The starting design, an 81-residue minibinder, finds no dependable placement on its target, a Legionella substrate of the Dot/Icm secretion system. All structures and outcomes here are computed predictions, not laboratory measurements.

Target: MPASFSSFSINKKEAFTTQKEILEKYGVAINDQGELVGMCRPMTNAYLNLILKGEKPKKYLADARRFLADSIERENRDLEASKLGETDIEHAAFKENNIPHTDLTIPKVHLTEATVTGLLEKNKHLLITYPQEKAAHEIYLGRVRDSRCRFFDANIRGGEKKGQCAELIHQVVEAMKSQYAKEDKPFGVGMG

Starting binder: MRTFREELARLKEAIRAADRRYPGRKSPLRASVEGFISLYEASGSPFFIRMLARLLRENGVNLTLEEVQEFMENDAPEVLA

Computed backbone of the complex, before any changes:
């Protein structure tokens, strides 16, 4: 253990809890009003990047500090790319890994289990962005094999869930419906 | 015209002054400095050296990137005490 860092910093290894708890602990994503700036997009893309590189996300989620550091660095890269005209920062993990992907905008009324099931039949990985009350939120849903899926949401405790696809699709759709903005605005899906 | 040690003294005072404005808790300045150091420790990424350098400039403390790295690695305990 590097003694000079460990004697000073917030350096205890800890598992990912929620983005709110982690961001509050490290104080690095607070705006001028003292409010937390959400990191769901870079965290969700960091998660998918681990999957695409064949890494084990559970290992990285066991070290929330390192996962947060990677996510912040990704946010900065995405913002710089956006200033240079890049328009697909919501799905950066696909581009970083040279994975072809398709983007869809889907009306709120079509937020159904059938729709998500159909998307997963044709695509292994879904990055889903939908409007919530104060800001857009991004999550990941993907197929591990056959009927087994995994789900990442920076706002749930632990971040990751694995299980039967039908059960996870149900949970994802219900969570999105319950947290969706009041306006009739569409959601977006990056698929690869 | 300020030396590295003079800038560290200015940072120490800036942090202490900020803390006095936030009784009962860490000031945002102290929290952010500590946070970037912790994230640099966890990652080894020079990105956090650049982020901290920017924060310091915004607060009137002008260090080169090499000096910010030196601060983060060796001088932070003294300044943040």

Each design mutates the parent, the best binder so far.

## Design 1

Binder Phe47, in helix 3, has no reliable contacts to describe. Does Phe47Val bring about stronger predicted binding?

Result: Yes, far stronger binding is predicted, and this becomes the parent. Val47 rests against target Asn76. The bulky phenyl ring probably kept the helix from settling there.

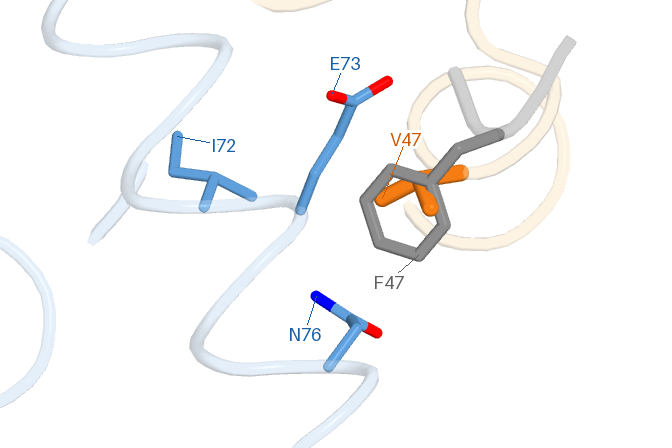
Phe47Val (old side chain gray, new orange) beside target Ile72, Glu73 and Asn76 (blue). Dashes in these pictures mark polar contacts in a single prediction; some don't hold up in repeat predictions, and the text doesn't count them.

## Design 2

Binder Ser32 (helix 2) hydrogen-bonds to target Gly27's backbone, while binder Phe48 (helix 3) covers target Ala69 and Ile72. Does the Ser32Asn/Phe48Leu design hold on as well as the parent?

Result: No, it is predicted to hold far less well, with no reliable pose. Asparagine may crowd the backbone, or leucine may underfill the hydrophobic patch.

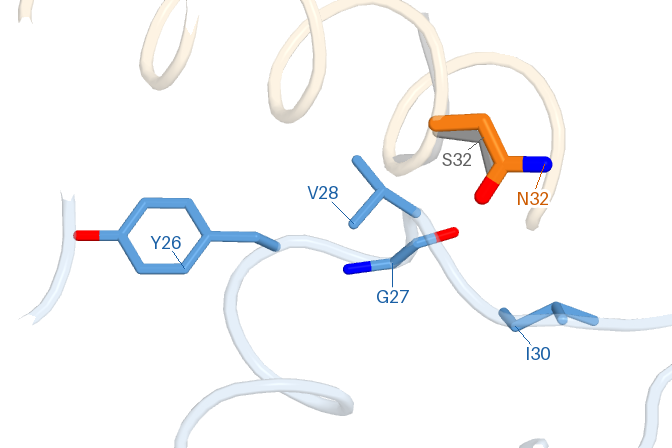
Ser32Asn with target Tyr26, Gly27, Val28 and Ile30.

## Design 3

In binder helix 2, Ala31 grazes target Tyr26 and Gly27, and Phe36 leans on target Val28. What would you anticipate from Ala31Lys with Phe36Thr?

Result: A large predicted improvement, giving a new parent. Lys31 reaches target Lys25 and Gly27, while Thr36 only brushes target Tyr26 and Val28. Helix 2 also gains target Phe8, Ile10 and Asn11, though binder Ser45 loses its hydrogen bond to target Glu73. The helix may sit better, but neither mutation can be credited alone.

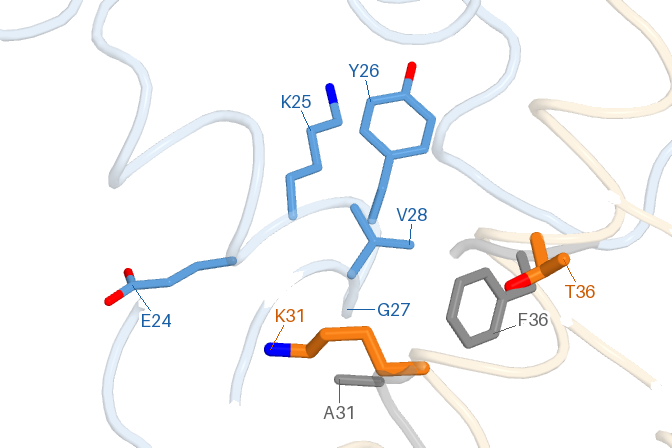
Ala31Lys and Phe36Thr along target Glu24 through Val28.

## Design 4

Binder Ser32 bonds to target Gly27, and the binder's loop residue Ser45 touches target Glu73. True or false: Ser32Trp with Ser45Lys costs binding?

Result: True, much predicted binding is lost. Trp32 keeps the backbone bond and Lys45 forms salt bridges with target Asp70 and Glu73, but binder Lys31 leaves target Lys25 and Gly27. The large indole may displace this end of the helix.

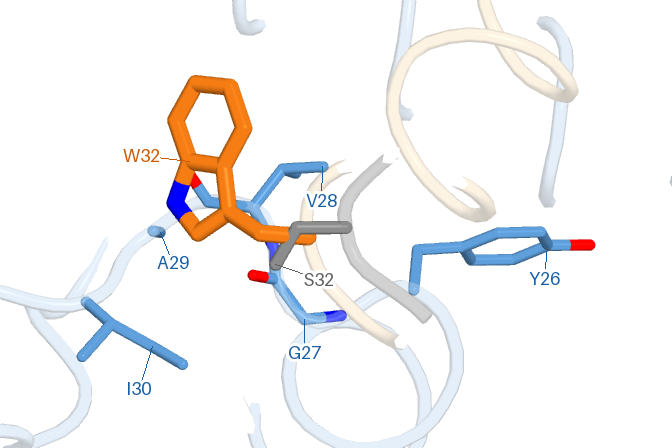
Ser32Trp beside target Tyr26 through Ile30.

## Design 5

In binder helix 2, Ser32 bonds to target Gly27 and Ala42 meets target Arg65. Would Ser32Val with Ala42Trp disrupt binding?

Result: Yes, predicted binding suffers badly. Val32 touches target Gly27 but has no hydroxyl to bond with it. Trp42 adds target Arg66, yet may be too bulky for this spot.

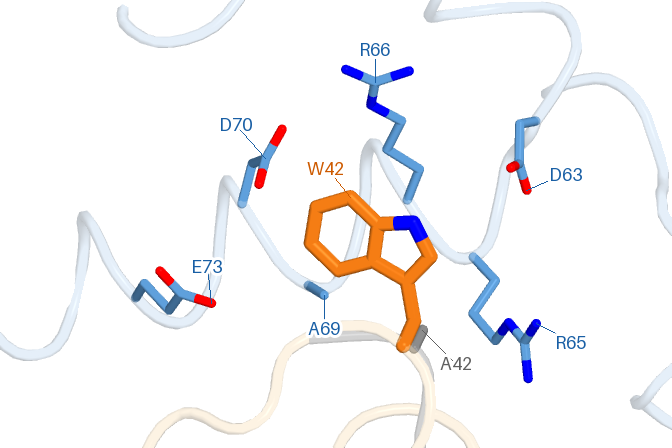
Ala42Trp near target Arg65, Arg66, Ala69 and Asp70.

## Design 6

Binder Glu41 (helix 2) skims target Asn11 and Arg65, and binder Ser32 bonds to target Gly27. How do Ser32Thr and Glu41Leu affect affinity?

Result: Predicted affinity decreases. Thr32 preserves the bond and Leu41 meets target Phe8, but binder Ser38 loses its bond to target Asn11. Either threonine's extra methyl or the missing negative charge near target Arg65 could be responsible.

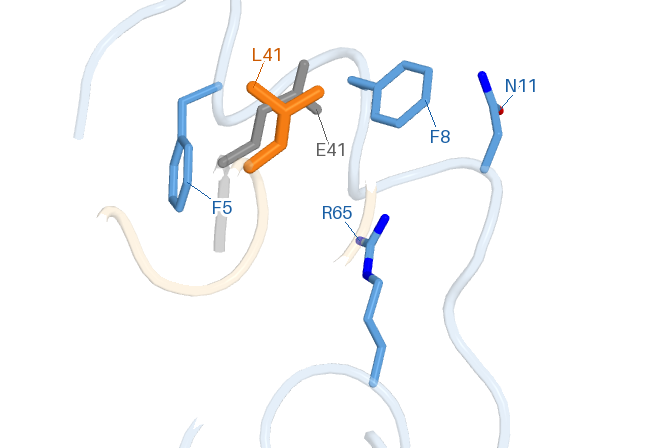
Glu41Leu among target Phe5, Phe8, Asn11 and Arg65.

## Design 7

In binder helix 2, Lys31 lies against target Lys25 and Gly27, and Ser43 hydrogen-bonds to target Glu73. Do Lys31Met and Ser43Val strengthen binding?

Result: No, predicted binding weakens. Met31 retains only target Lys25, and Val43 touches target Ala69. Losing the hydroxyl may matter, although binder Ser45 takes over bonding to target Glu73.

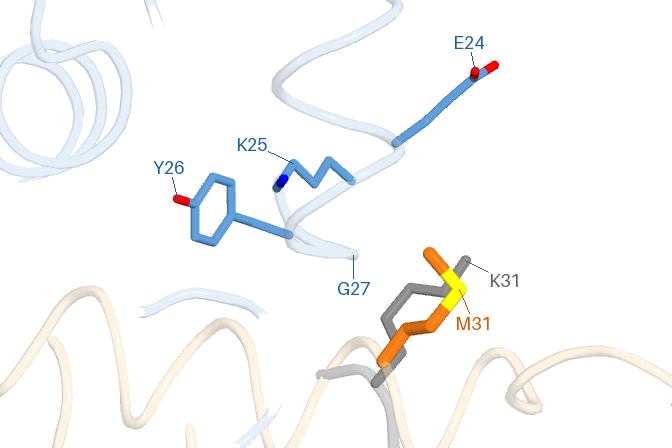
Lys31Met beside target Glu24 through Gly27.

## Design 8

Binder Ser45 touches target Glu73 from its loop. Does the Ser45Arg design hold on as well as before?

Result: No, it is predicted to hold less well, despite salt bridges to target Asp70 and Glu73. Binder Lys31 slips off target Lys25, suggesting that accommodating arginine shifts the binder. Exposed salt bridges also often repay little of their cost in lost hydration.

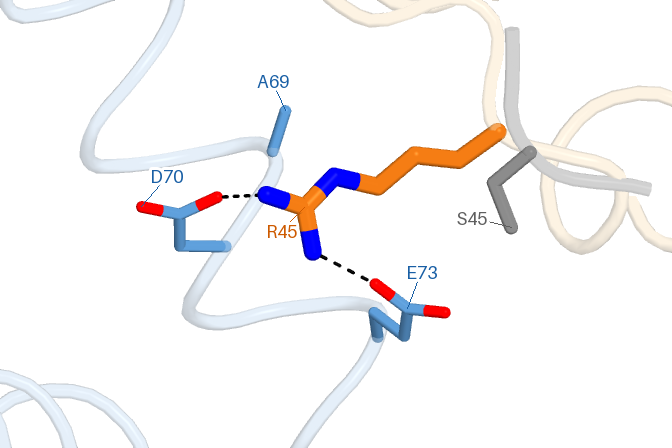
Ser45Arg with target Ala69, Asp70 and Glu73.

## Design 9

Binder Leu39 (helix 2) nestles among target Tyr26, Arg65, Leu68 and Ala69, while binder Ser32 bonds to target Gly27. What would you expect from Ser32His with Leu39Glu?

Result: A steep predicted decline, leaving no trustworthy placement. Burying a carboxylate in a largely hydrophobic pocket is probably costly, though histidine may contribute too.

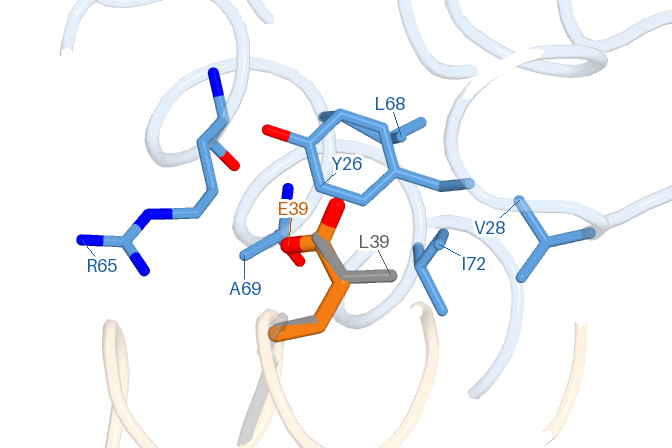
Leu39Glu, overlaid on the parent's pose, among target Tyr26, Val28, Arg65, Leu68, Ala69 and Ile72.

## Design 10

Binder Ser38 (helix 2) touches target Ile10 and Tyr26 and hydrogen-bonds to target Asn11 and Arg65. True or false: Ser38Ala costs binding?

Result: False; predicted binding is about the same, and the parent stays. Ala38 keeps only target Tyr26, but binder Ser45 gains a bond to target Glu73, which may compensate.

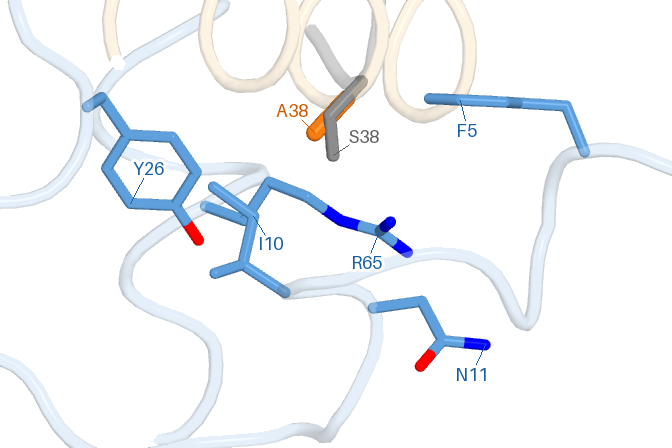
Ser38Ala near target Ile10, Asn11, Tyr26 and Arg65.

## Design 11

Binder Lys31 contacts target Lys25 and Gly27, and binder Ala42 contacts target Arg65. Would Lys31Ile with Ala42Val disrupt binding?

Result: No, predicted binding improves, and this becomes the parent. Ile31 makes only glancing contact, while Val42 fits against target Arg65 and Arg66, with a backbone hydrogen bond to the latter. Binder Ile37, Met51 and Arg54 gain target Phe5, Val28 and Asp32 respectively. Valine may fill spare room, and removing a positive charge beside target Lys25 may also help.

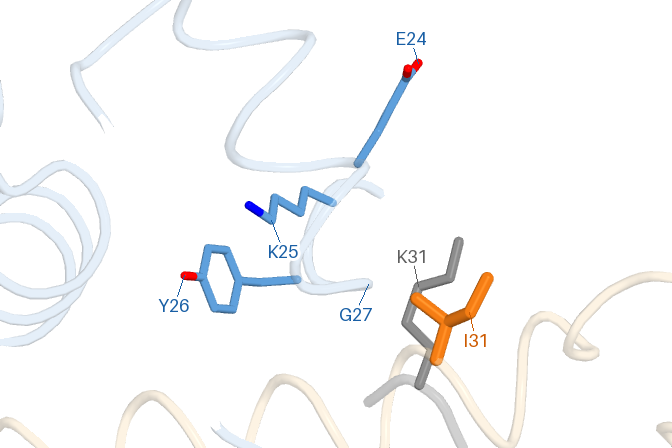
Lys31Ile beside target Glu24 through Gly27.

## Design 12

Binder Glu34 (helix 2) lies against target Phe8, and binder Arg50 (helix 3) hydrogen-bonds to target Asn76. What is the effect of Glu34Asp with Arg50Pro on affinity?

Result: Predicted affinity falls. Neither new residue keeps a steady contact, and helix 2 loosens from target Phe5 and Phe8. Aspartate is probably too short, while proline cannot replace arginine's bond and may distort helix 3.

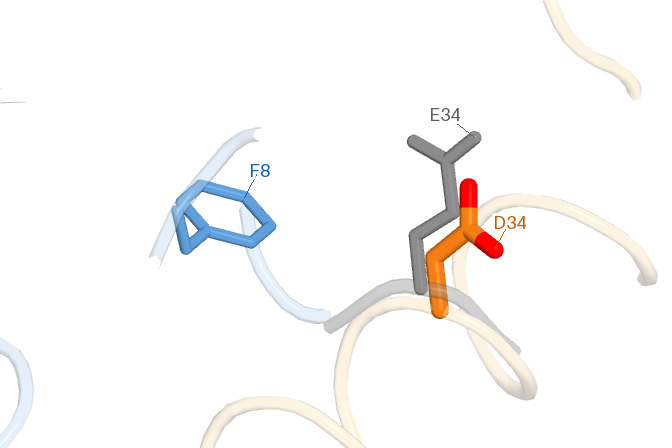
Glu34Asp with target Phe8.

## Design 13

Binder Ile37 (helix 2) sits against target Phe5 and Phe8, and binder Met72 (helix 4) grazes target Phe5. Do Ile37Met and Met72Ala bring stronger binding?

Result: No; predicted binding roughly matches the parent, which stays. Neither new residue touches the target steadily, and other contacts fade too, so the contacts do not explain this tolerance.

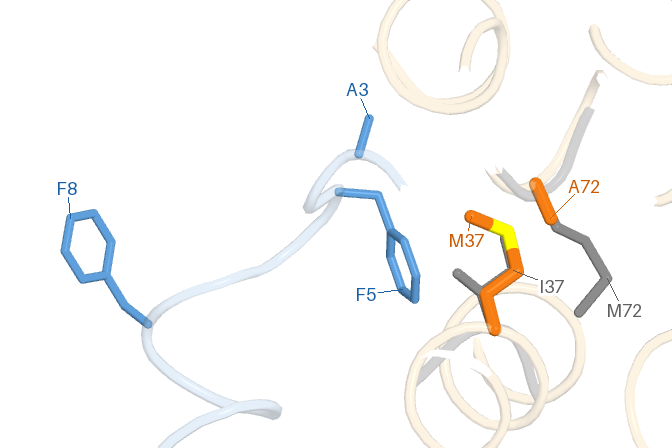
Ile37Met and Met72Ala near target Ala3, Phe5 and Phe8.

## Design 14

In binder helix 2, Ser38 touches target Tyr26 and bonds to target Arg65, while Tyr40 meets target Phe5. Does the Ser38Asp/Tyr40Ile design hold on as well?

Result: No, its predicted hold is far weaker. Asp38 keeps target Tyr26 but loses the arginine bond despite its complementary charge. Ile40 and binder Ile37 both leave target Phe5. A poorly accommodated carboxylate, the lost aromatic packing or both may be responsible.

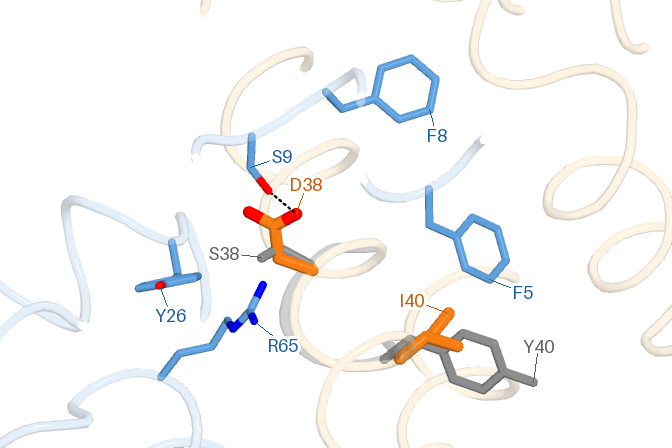
Ser38Asp and Tyr40Ile with target Phe5, Phe8, Ser9, Tyr26 and Arg65.

## Design 15

Binder Glu58 (helix 3) lies against target Asp32, which is also negative. What would you anticipate from Glu58Arg?

Result: Essentially no predicted change, so the parent stays. Arg58 only brushes target Asp32, and binder Arg54 loses its salt bridge there. That loss may cancel the relief from repulsion.

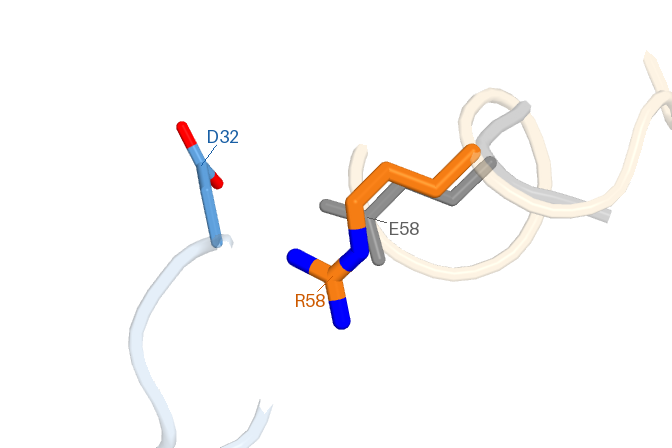
Glu58Arg with target Asp32.

## Design 16

Binder Ser38 and Ser45 hydrogen-bond to target Arg65 and Glu73 respectively. True or false: Ser38Ala with Ser45Ala costs binding?

Result: True, predicted binding drops. The alanines still touch target Tyr26 and Glu73, but both bonds vanish. Ser38Ala alone is tolerated in an earlier parent, so the cost may come from Ser45Ala or from losing both hydroxyls together.

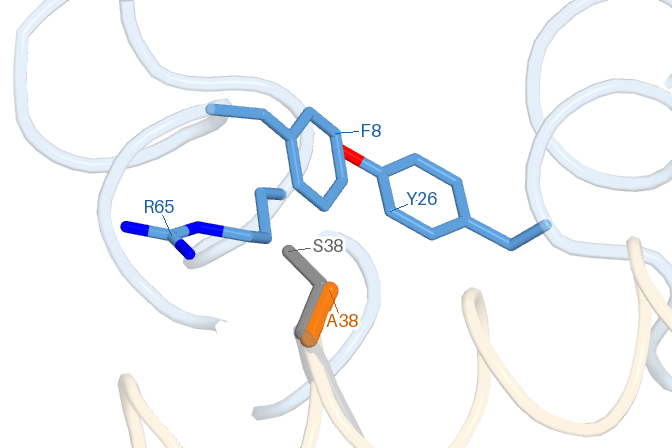
Ser38Ala near target Phe8, Tyr26 and Arg65.

## The best design

Design 11 ranks highest, with far better predicted binding than the start, from which it differs by Ala31Ile, Phe36Thr, Ala42Val and Phe47Val.

Final binder: MRTFREELARLKEAIRAADRRYPGRKSPLRISVEGTISLYEVSGSPVFIRMLARLLRENGVNLTLEEVQEFMENDAPEVLA

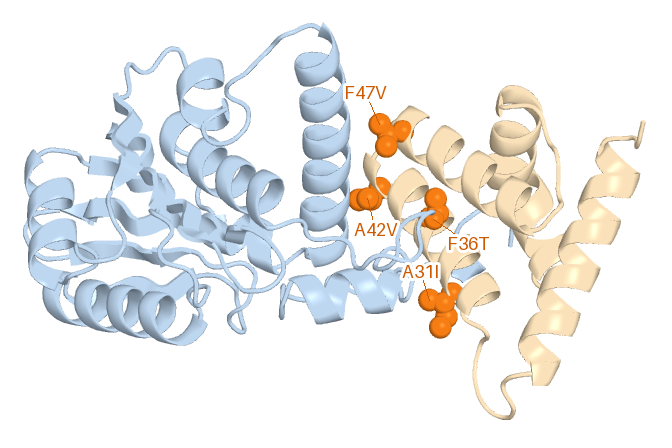
The final complex, target pale blue and binder pale orange, with side chains that differ from the start as orange spheres.

## What does this target want?

The predictions favor a hydrophobic center, with binder Leu39 among target Tyr26, Val28, Arg65, Leu68 and Ala69, and binder Phe48 over target Ala69 and Ile72. Binder Glu34, Ile37, Tyr40 and helix 4 gather around target Phe5 and Phe8, though Ile37 appears replaceable. Valine at binder position 47 is clearly preferred to phenylalanine, while Ile31, Thr36 and Val42 are supported only in combinations.

Around that center, the predictions favor small hydroxyls: binder Ser32, Ser38 and Ser45 bond to the target's Gly27 backbone, Arg65 and Glu73. Binder Glu41, Arg50 and Arg54 add polar links to target Arg65, Asn76 and Asp32.

They disfavor a long positive side chain at binder position 45. On the less certain evidence of paired mutations, they also argue against anything larger than serine at 32, acids at 38 or 39, tryptophan at 42 and proline at 50.